Interviewer: What is the target, and where is the site?

Designer: It is a TraR/DksA family transcriptional regulator from Nocardioides, possibly just one domain of it. The site is a surface formed by helices, and the binder is a nanobody. All the structures and binding outcomes we discuss come from computation, and none is measured.

Interviewer: The target sequence is: MTLKPTGAQREYLDELRSELLRAAYQRTQQLTSLSPAGLDEDPVQAAHRASVRRILDQVHEALDRMDAGTYGECVACGRLLALLDLRRRPWVDCCDTCARSSV

The starting nanobody is: EVQLVESGGGLVKPGGSLRLSCAASGFTFSDYYMAWFRQAPGKEREFVSAITSNGKGGYVDSVKGRFTISRDNAKNSLYLQMNSLRAEDTAVYYCAALLKSTSSSEVILYWGQGTLVTVSS

Here is the predicted structure of the unmutated complex.
Amino acid sequence: MTLKPTGAQREYLDELRSELLRAAYQRTQQLTSLSPAGLDEDPVQAAHRASVRRILDQVHEALDRMDAGTYGECVACGRLLALLDLRRRPWVDCCDTCARSSV
Amino acid sequence: EVQLVESGGGLVKPGGSLRLSCAASGFTFSDYYMAWFRQAPGKEREFVSAITSNGKGGYVDSVKGRFTISRDNAKNSLYLQMNSLRAEDTAVYYCAALLKSTSSSEVILYWGQGTLVTVSS
């Protein structure tokens, strides 16, 4: 999806980019505080770190979609995502229908 | 070795302008997002602005329209142009880089030493 037709839509995209960039650094700070200094890591901590890393990956993927001009489209079906959903979770890549589907 | 060195801080009156620079080395600068953070006395370090590898900037609301982040990949340098400065902008400003380890899944946030900006009448 491209949000370039109006100044208001461009400003909205810029706001989402700012939030994604903030999230990228905030999630990285989480990862750094969770990472062990030693070789052995508690399995519960490792699972939590993997979960935070997955969200960080989604943030980076969303930024990539902004660069490619496809941000705001469901990656599975191509339908436009709701703007309210993007405002709350700007890293989201699927519509509710596709997210609820198995596989 | 990753190194981030900030410069350009100083004393400026409200309404004034200042340009911060961050010289980066020890990694392929053009591949990574870069950021500025700041820490005011007695407060936690806070996000100010970040820029993608292709130069698209993002800002916290309190500085939007007044600050402009930019980068020069040929010079391995990150910049923050600060206009219309206010007393609340007084802080130590830090350059930050988000890097993945080349041989692991660990993501590491590197910091510069900071440069002090004081906005005072």
């Amino acid at each position: 999806m491209t949000l370039k037709p109006t100044g208001a839509q461009r400003e909205y995209l810029d706001e989402l980019r700012s939030e994604l960039l903030r999230a990228a650094y905030q999630r990285t700070q989480q990862l750094t505080s969770l990472s062990p200094a030693g070789l052995d890591e508690d399995p519960v901590q490792a699972a939590h770190r993997a979960s935070v890393r997955r969200i960080l990956d989604q943030v980076h993927e969303a930024l990539d979609r902004m660069d490619a001009g496809t941000y705001g489209e469901c990656v599975a079906c191509g339908r436009l995502l709701a703007l309210l959903d993007l405002r709350r979770r700007p890293w989201v890549d699927c519509c509710d229908t596709c997210a609820r589907s198995s596989v | 070795e990753v190194q981030l060195v900030e410069s350009g801080g100083g004393l400026v009156k409200p309404g004034g302008s200042l340009r911060l620079s961050c010289a980066a080395s020890g990694f392929t600068f053009s591949d990574y997002y870069m950021a500025w953070f700041r820490q005011a006395p007695g407060k936690e370090r806070e996000f100010v602005s970040a820029i993608t590898s292709n130069g698209k900037g993002g800002y916290v609301d309190s500085v939007k329209g007044r600050f402009t982040i930019s980068r020069d990949n040929a010079k391995n340098s990150l910049y923050l142009q600060m206009n219309s400065l206010r007393a609340e902008d007084t802080a130590v400003y830090y350059c930050a880089a988000l890097l993945k380890s080349t041989s692991s899944s660990e993501v590491i946030l590197y910091w510069g030493q900071g440069t002090l900006v004081t906005v005072s009448s």

How are the mutants compared?

Designer: Each is built on the best design so far, called the reference, and judged against it. Numbering runs sequentially along each chain, without an antibody scheme.

Interviewer: What does threonine in place of Ser101 do in CDR3?

Designer: It is predicted to bind better. The starting nanobody has no reliable placement on the target, whereas this mutant has one, with Thr101 just grazing the target's His60. Threonine keeps the hydroxyl and adds a methyl branch that may steady the loop, though so faint a contact hardly explains the gain. This becomes the reference.

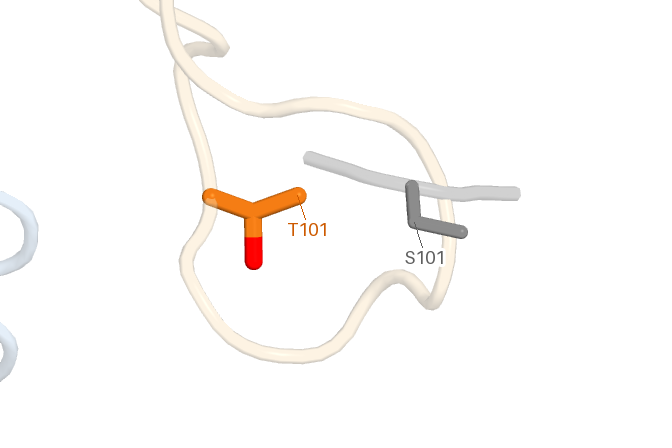
Threonine (orange) in place of Ser101 (gray), with the old binder laid onto the new pose and no target residue, otherwise blue, near enough to draw. These views use one predicted model apiece and draw its polar contacts as dashes; only those that persist from model to model count as bonds in the text.

Interviewer: And next door, glutamate in place of Thr102?

Designer: Predicted binding is weaker. Thr102 rests against the target's Leu56, hydrogen bonds to Asp57 and has a backbone hydrogen bond with Arg53. Glutamate holds no lasting contact, perhaps because Asp57 repels its negative charge. The binder's Lys100 also loses a backbone hydrogen bond with the target's His60, and the binder's Ile108 comes off the target's Thr28. Thr102 stays.

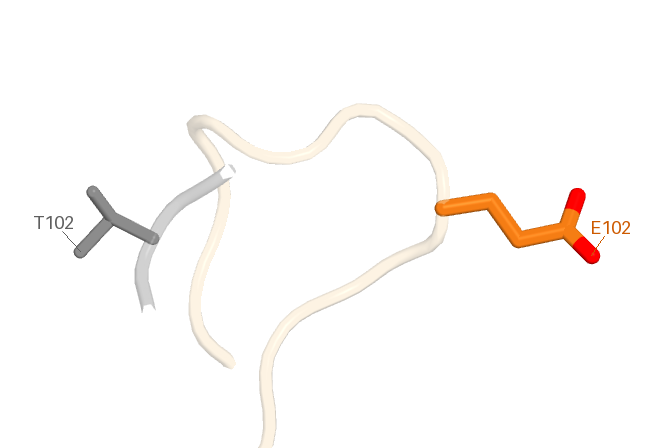
Glutamate in place of Thr102, with the old binder laid onto the new pose and no target residue within drawing range.

Interviewer: How about valine in place of Leu98, also in CDR3?

Designer: The calculation strongly disfavors it. Leu98 lies against the target's Ala24, Tyr25 and Thr28, and with valine the nanobody cannot be placed reliably. Both side chains are hydrophobic, but valine is a carbon shorter and may fail to fill that patch.

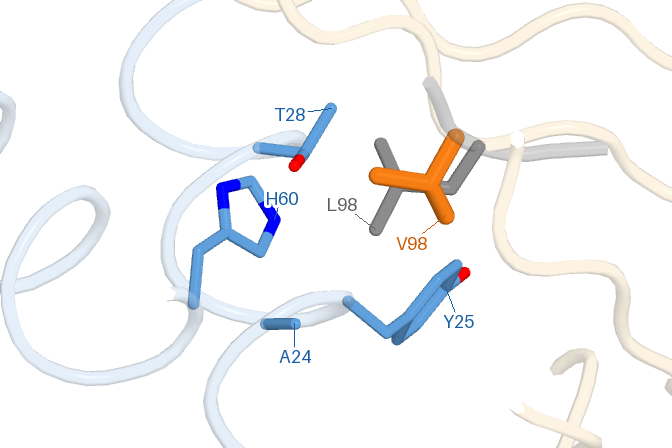
Valine in place of Leu98, with the target's Ala24, Tyr25, Thr28 and His60.

Interviewer: What about phenylalanine in place of Ala97?

Designer: That mutant is predicted to bind far worse. Ala97, at the base of CDR3, only brushes the target's Tyr25, and the mutant has no convincing pose. Aromatic rings can stack, but they need room, which this position probably lacks.

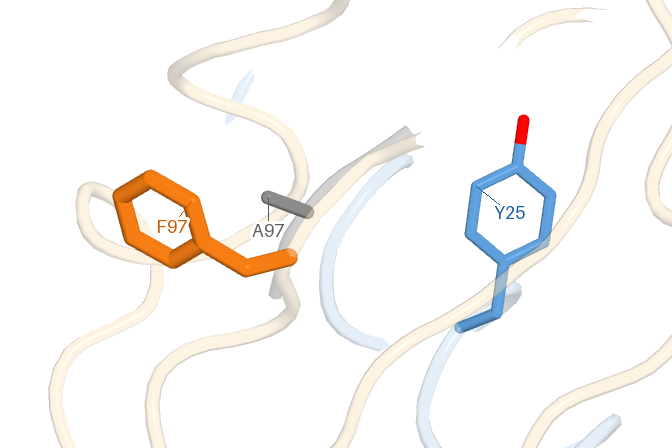
Phenylalanine in place of Ala97, beside the target's Tyr25.

Interviewer: And isoleucine in place of Leu99, in the same loop?

Designer: Predicted binding is much weaker. Leu99 makes only glancing contact with the target's His60, yet the mutant loses any clear placement. The contacts don't explain this. Isoleucine branches closer to the backbone, which might alter the loop's shape.

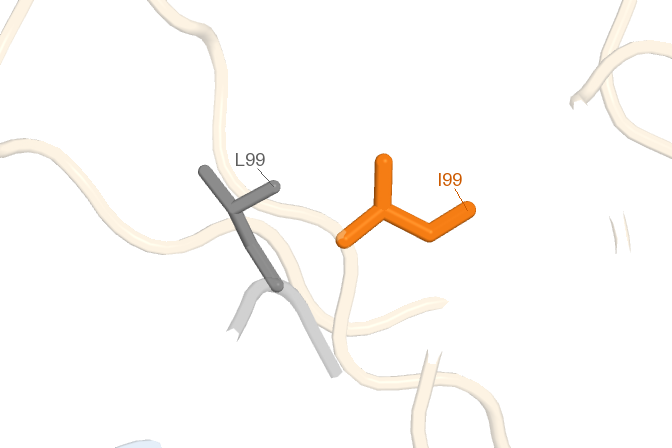
Isoleucine in place of Leu99, with no target residue close enough to show.

Interviewer: Over in CDR2, what comes of aspartate in place of Asn54?

Designer: It is heavily disfavored by the calculation. Asn54 hydrogen bonds to the target's Asp67, and with aspartate no dependable complex emerges. The shape hardly changes, but an amide that can donate a hydrogen bond becomes a carboxylate, which Asp67 probably repels.

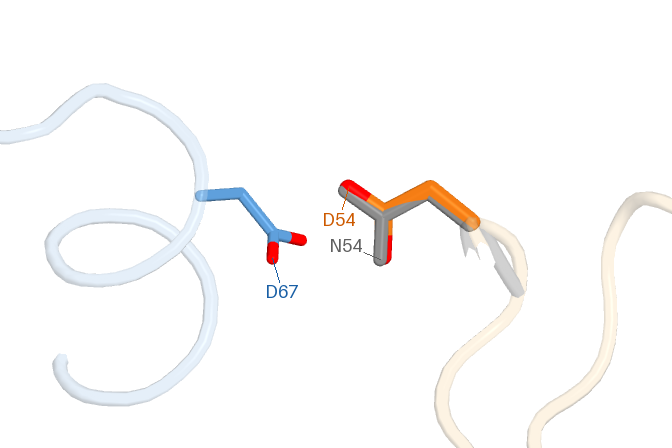
Aspartate in place of Asn54, laid onto the reference pose near the target's Asp67.

Interviewer: What about glycine in place of Asn54?

Designer: It is predicted to bind worse, though the drop is smaller than with aspartate. The hydrogen bond to the target's Asp67 disappears, and no stable contact replaces it. Together, these mutants suggest that losing the bond has a cost and that facing a like charge adds to it.

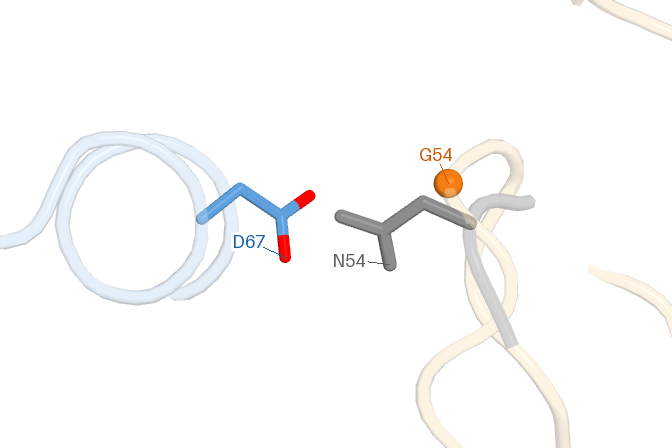
Glycine in place of Asn54, with the target's Asp67.

Interviewer: Further along CDR2, how does leucine in place of Gly58 fare?

Designer: Predicted binding is far weaker. Gly58 skims the target's Ser18 and Leu21, while the mutant has no settled pose. Where glycine lies this near the target, there may be no space for a bulky side chain, even a hydrophobic one.

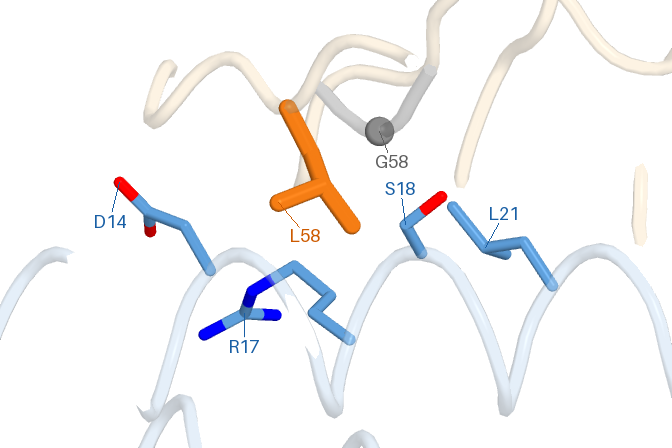
Leucine in place of Gly58, with the target's Asp14, Arg17, Ser18 and Leu21.

Interviewer: And glutamine in place of Leu109, toward the end of CDR3?

Designer: The calculation disfavors it by a wide margin. Leu109 sits against the target's Tyr25 and Thr28, and with glutamine the nanobody's placement becomes uncertain. A polar amide is probably a poor substitute for leucine against a tyrosine ring and a threonine methyl group.

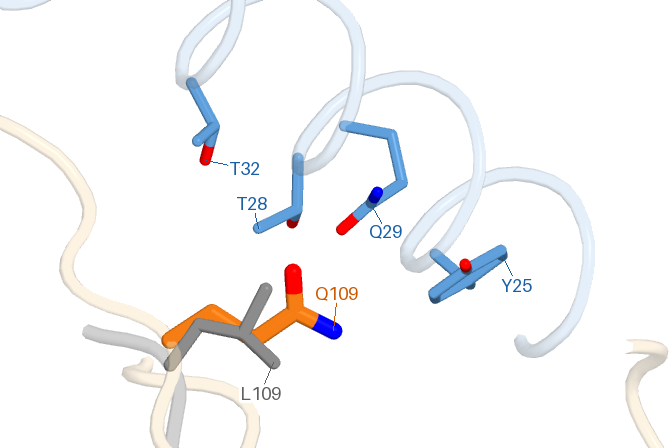
Glutamine in place of Leu109, with the target's Tyr25, Thr28, Gln29 and Thr32.

Interviewer: What does arginine in place of Asn54 do?

Designer: Predicted binding is about the same. Asparagine's hydrogen bond to the target's Asp67 gives way to packing against that residue. Despite the opposite charges, no salt bridge appears, so one contact seems to be traded for another of similar worth. The reference still carries only the Thr101 mutation.

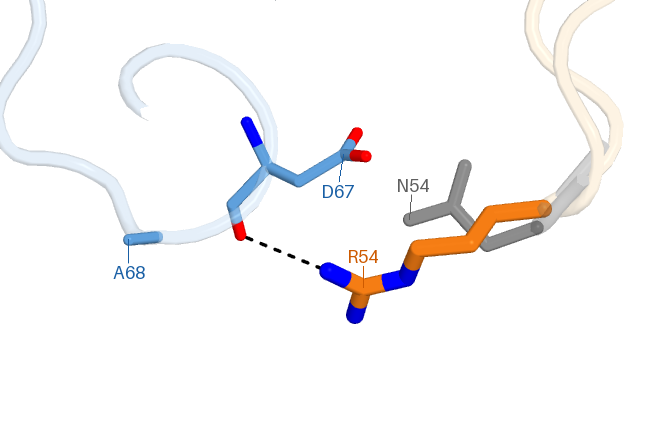
Arginine in place of Asn54, with the target's Asp67 and Ala68.

Interviewer: How about glycine in place of Lys56, in CDR2?

Designer: This mutant is favored by the calculation. Lys56 presses against the target's Arg17, whereas glycine only brushes Arg17 and Leu21. Removing a positive charge beside another may let the nanobody settle differently. Its Asn54 gains packing against the target's Asp67, its Lys100 a salt bridge with Asp64, and its Ser104 a backbone hydrogen bond with Arg53. In exchange, its Tyr33 leaves the target's Leu21, and its Thr102 lets go of Leu56 and Asp57. Gly56 joins the reference.

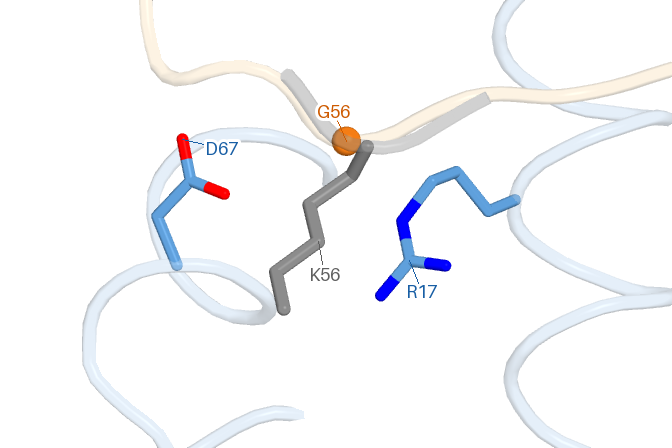
Glycine in place of Lys56, with the target's Arg17 and Asp67.

Interviewer: On that reference, what about arginine in place of Gly58?

Designer: It is predicted to bind much worse. Gly58 still lightly touches the target's Ser18 and Leu21, and arginine leaves no trustworthy pose. Since leucine does the same, crowding is the likeliest shared cause, although the target's Arg17 could also repel the new charge.

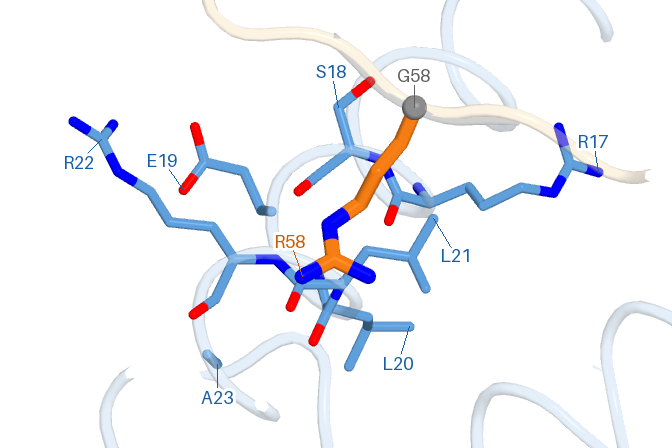
Arginine in place of Gly58, laid onto the reference pose beside the target's Arg17 through Ala23.

Interviewer: What happens with serine in place of Asn54, alanine in place of Gly57 and isoleucine in place of Leu98, all together?

Designer: Predicted binding is stronger. In CDR2, Ser54 keeps the hydrogen bond to the target's Asp67 without the packing, and Ala57 grazes the target's Arg17 and Leu21 as glycine does. In CDR3, Ile98 keeps the target's Ala24, Tyr25 and Thr28 but gives up His60, which leucine also reaches in the reference. Isoleucine branches like valine but is as large as leucine, which suggests that valine's problem is size.

Elsewhere, the binder's Ala35 and Ala96 gain backbone hydrogen bonds with the target's Tyr25, and its Leu109 shifts from the target's Thr28 to Gln29. No single mutation can take the credit, and all three are carried forward.

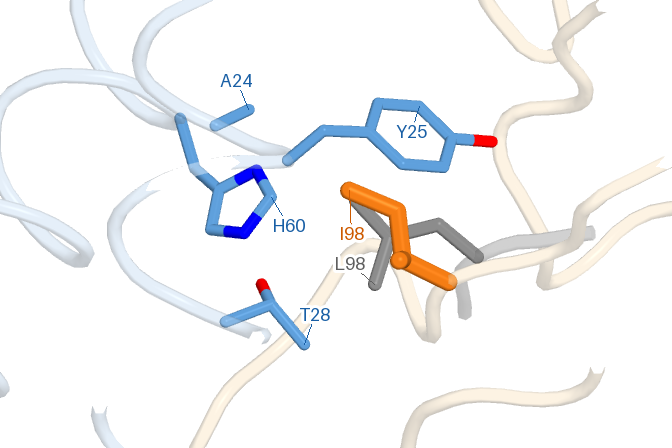
Isoleucine in place of Leu98, with the target's Ala24, Tyr25, Thr28 and His60.

Interviewer: And threonine in place of Ser53, in CDR2?

Designer: The calculation favors it. Neither residue has a persistent contact with the target, so the contacts offer no explanation. The extra branch might restrain the loop beside the binder's Ser54. Thr53 enters the reference.

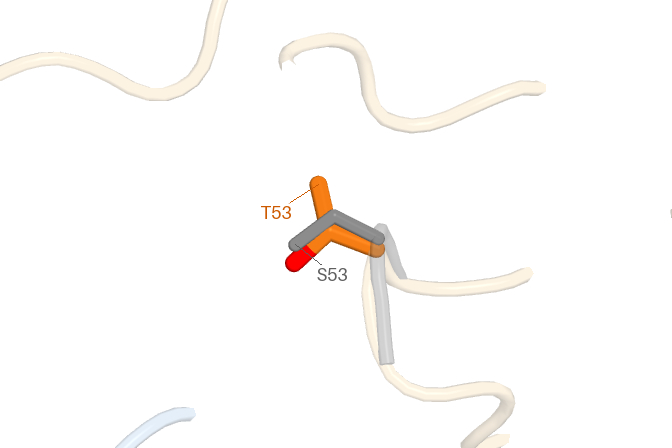
Threonine in place of Ser53, with no target residue near enough to appear.

Interviewer: In CDR1, what does arginine in place of Ala35 do?

Designer: It makes predicted binding far weaker. Ala35 nestles against the target's Tyr25 and shares a backbone hydrogen bond with it, while the mutant has no well-defined placement. A long, charged side chain probably intrudes on the space that tyrosine occupies.

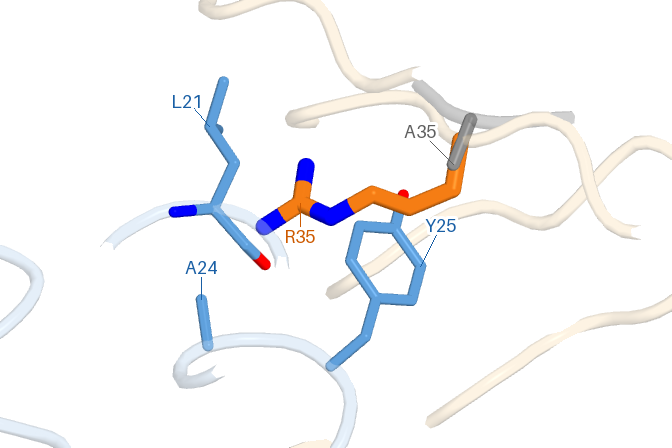
Arginine in place of Ala35, laid onto the reference pose with the target's Leu21, Ala24 and Tyr25.

Interviewer: And histidine in place of Thr52, in CDR2?

Designer: That is strongly disfavored by the calculation. Thr52 fits against the target's Leu21, and with histidine no reliable complex is found. The ring may be too bulky for a spot that suits compact threonine.

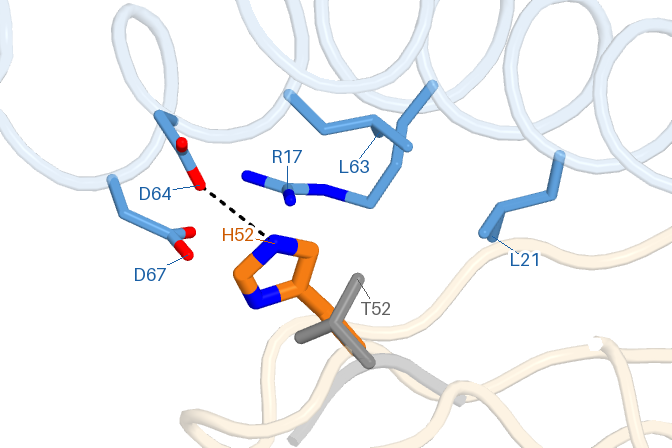
Histidine in place of Thr52, with the target's Arg17, Leu21, Leu63, Asp64 and Asp67.

Interviewer: Which design comes out best overall?

Designer: The one carrying Thr53, Ser54, Gly56, Ala57, Ile98 and Thr101. It is predicted to bind far better than the start, with moderate confidence in the modelled interface.

Its sequence is: EVQLVESGGGLVKPGGSLRLSCAASGFTFSDYYMAWFRQAPGKEREFVSAITTSGGAGYVDSVKGRFTISRDNAKNSLYLQMNSLRAEDTAVYYCAAILKTTSSSEVILYWGQGTLVTVSS

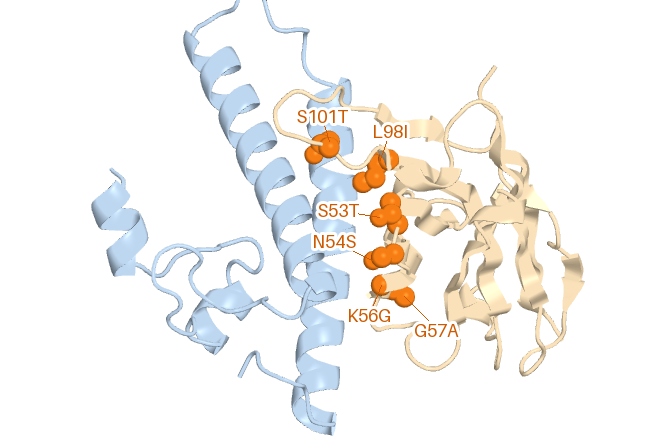
The whole final complex, with the target pale blue, the binder pale orange and side chains that differ from the start as orange spheres.

Interviewer: So what does this target want from a binder?

Designer: The predictions favor a snug, largely hydrophobic fit around the target's Leu21 and Tyr25. The binder's Tyr33, Ala50, Thr52 and framework Phe47 cover Leu21. Its Ala35, Ile98, Leu109 and framework Phe37 surround Tyr25, supported by backbone hydrogen bonds. Binder positions 98 and 109 suit nonpolar side chains of leucine's size.

Around that core, they favor polar partners for the target's charged residues. A neutral hydrogen bond donor at binder position 54 meets Asp67, though arginine is tolerated. The binder's Lys100 pairs with Asp64, its Thr101 hydrogen bonds to Asp57 and His60, and its Thr102 and Ser105 have backbone hydrogen bonds with Arg53. The calculation also prefers threonine at binder position 53, glycine over lysine at 56, and leucine at 99, despite little or no contact.

The predictions argue against acidic side chains at binder positions 54 and 102, a shorter one at 98, a polar one at 109, and added bulk at 35, 52, 58 or 97.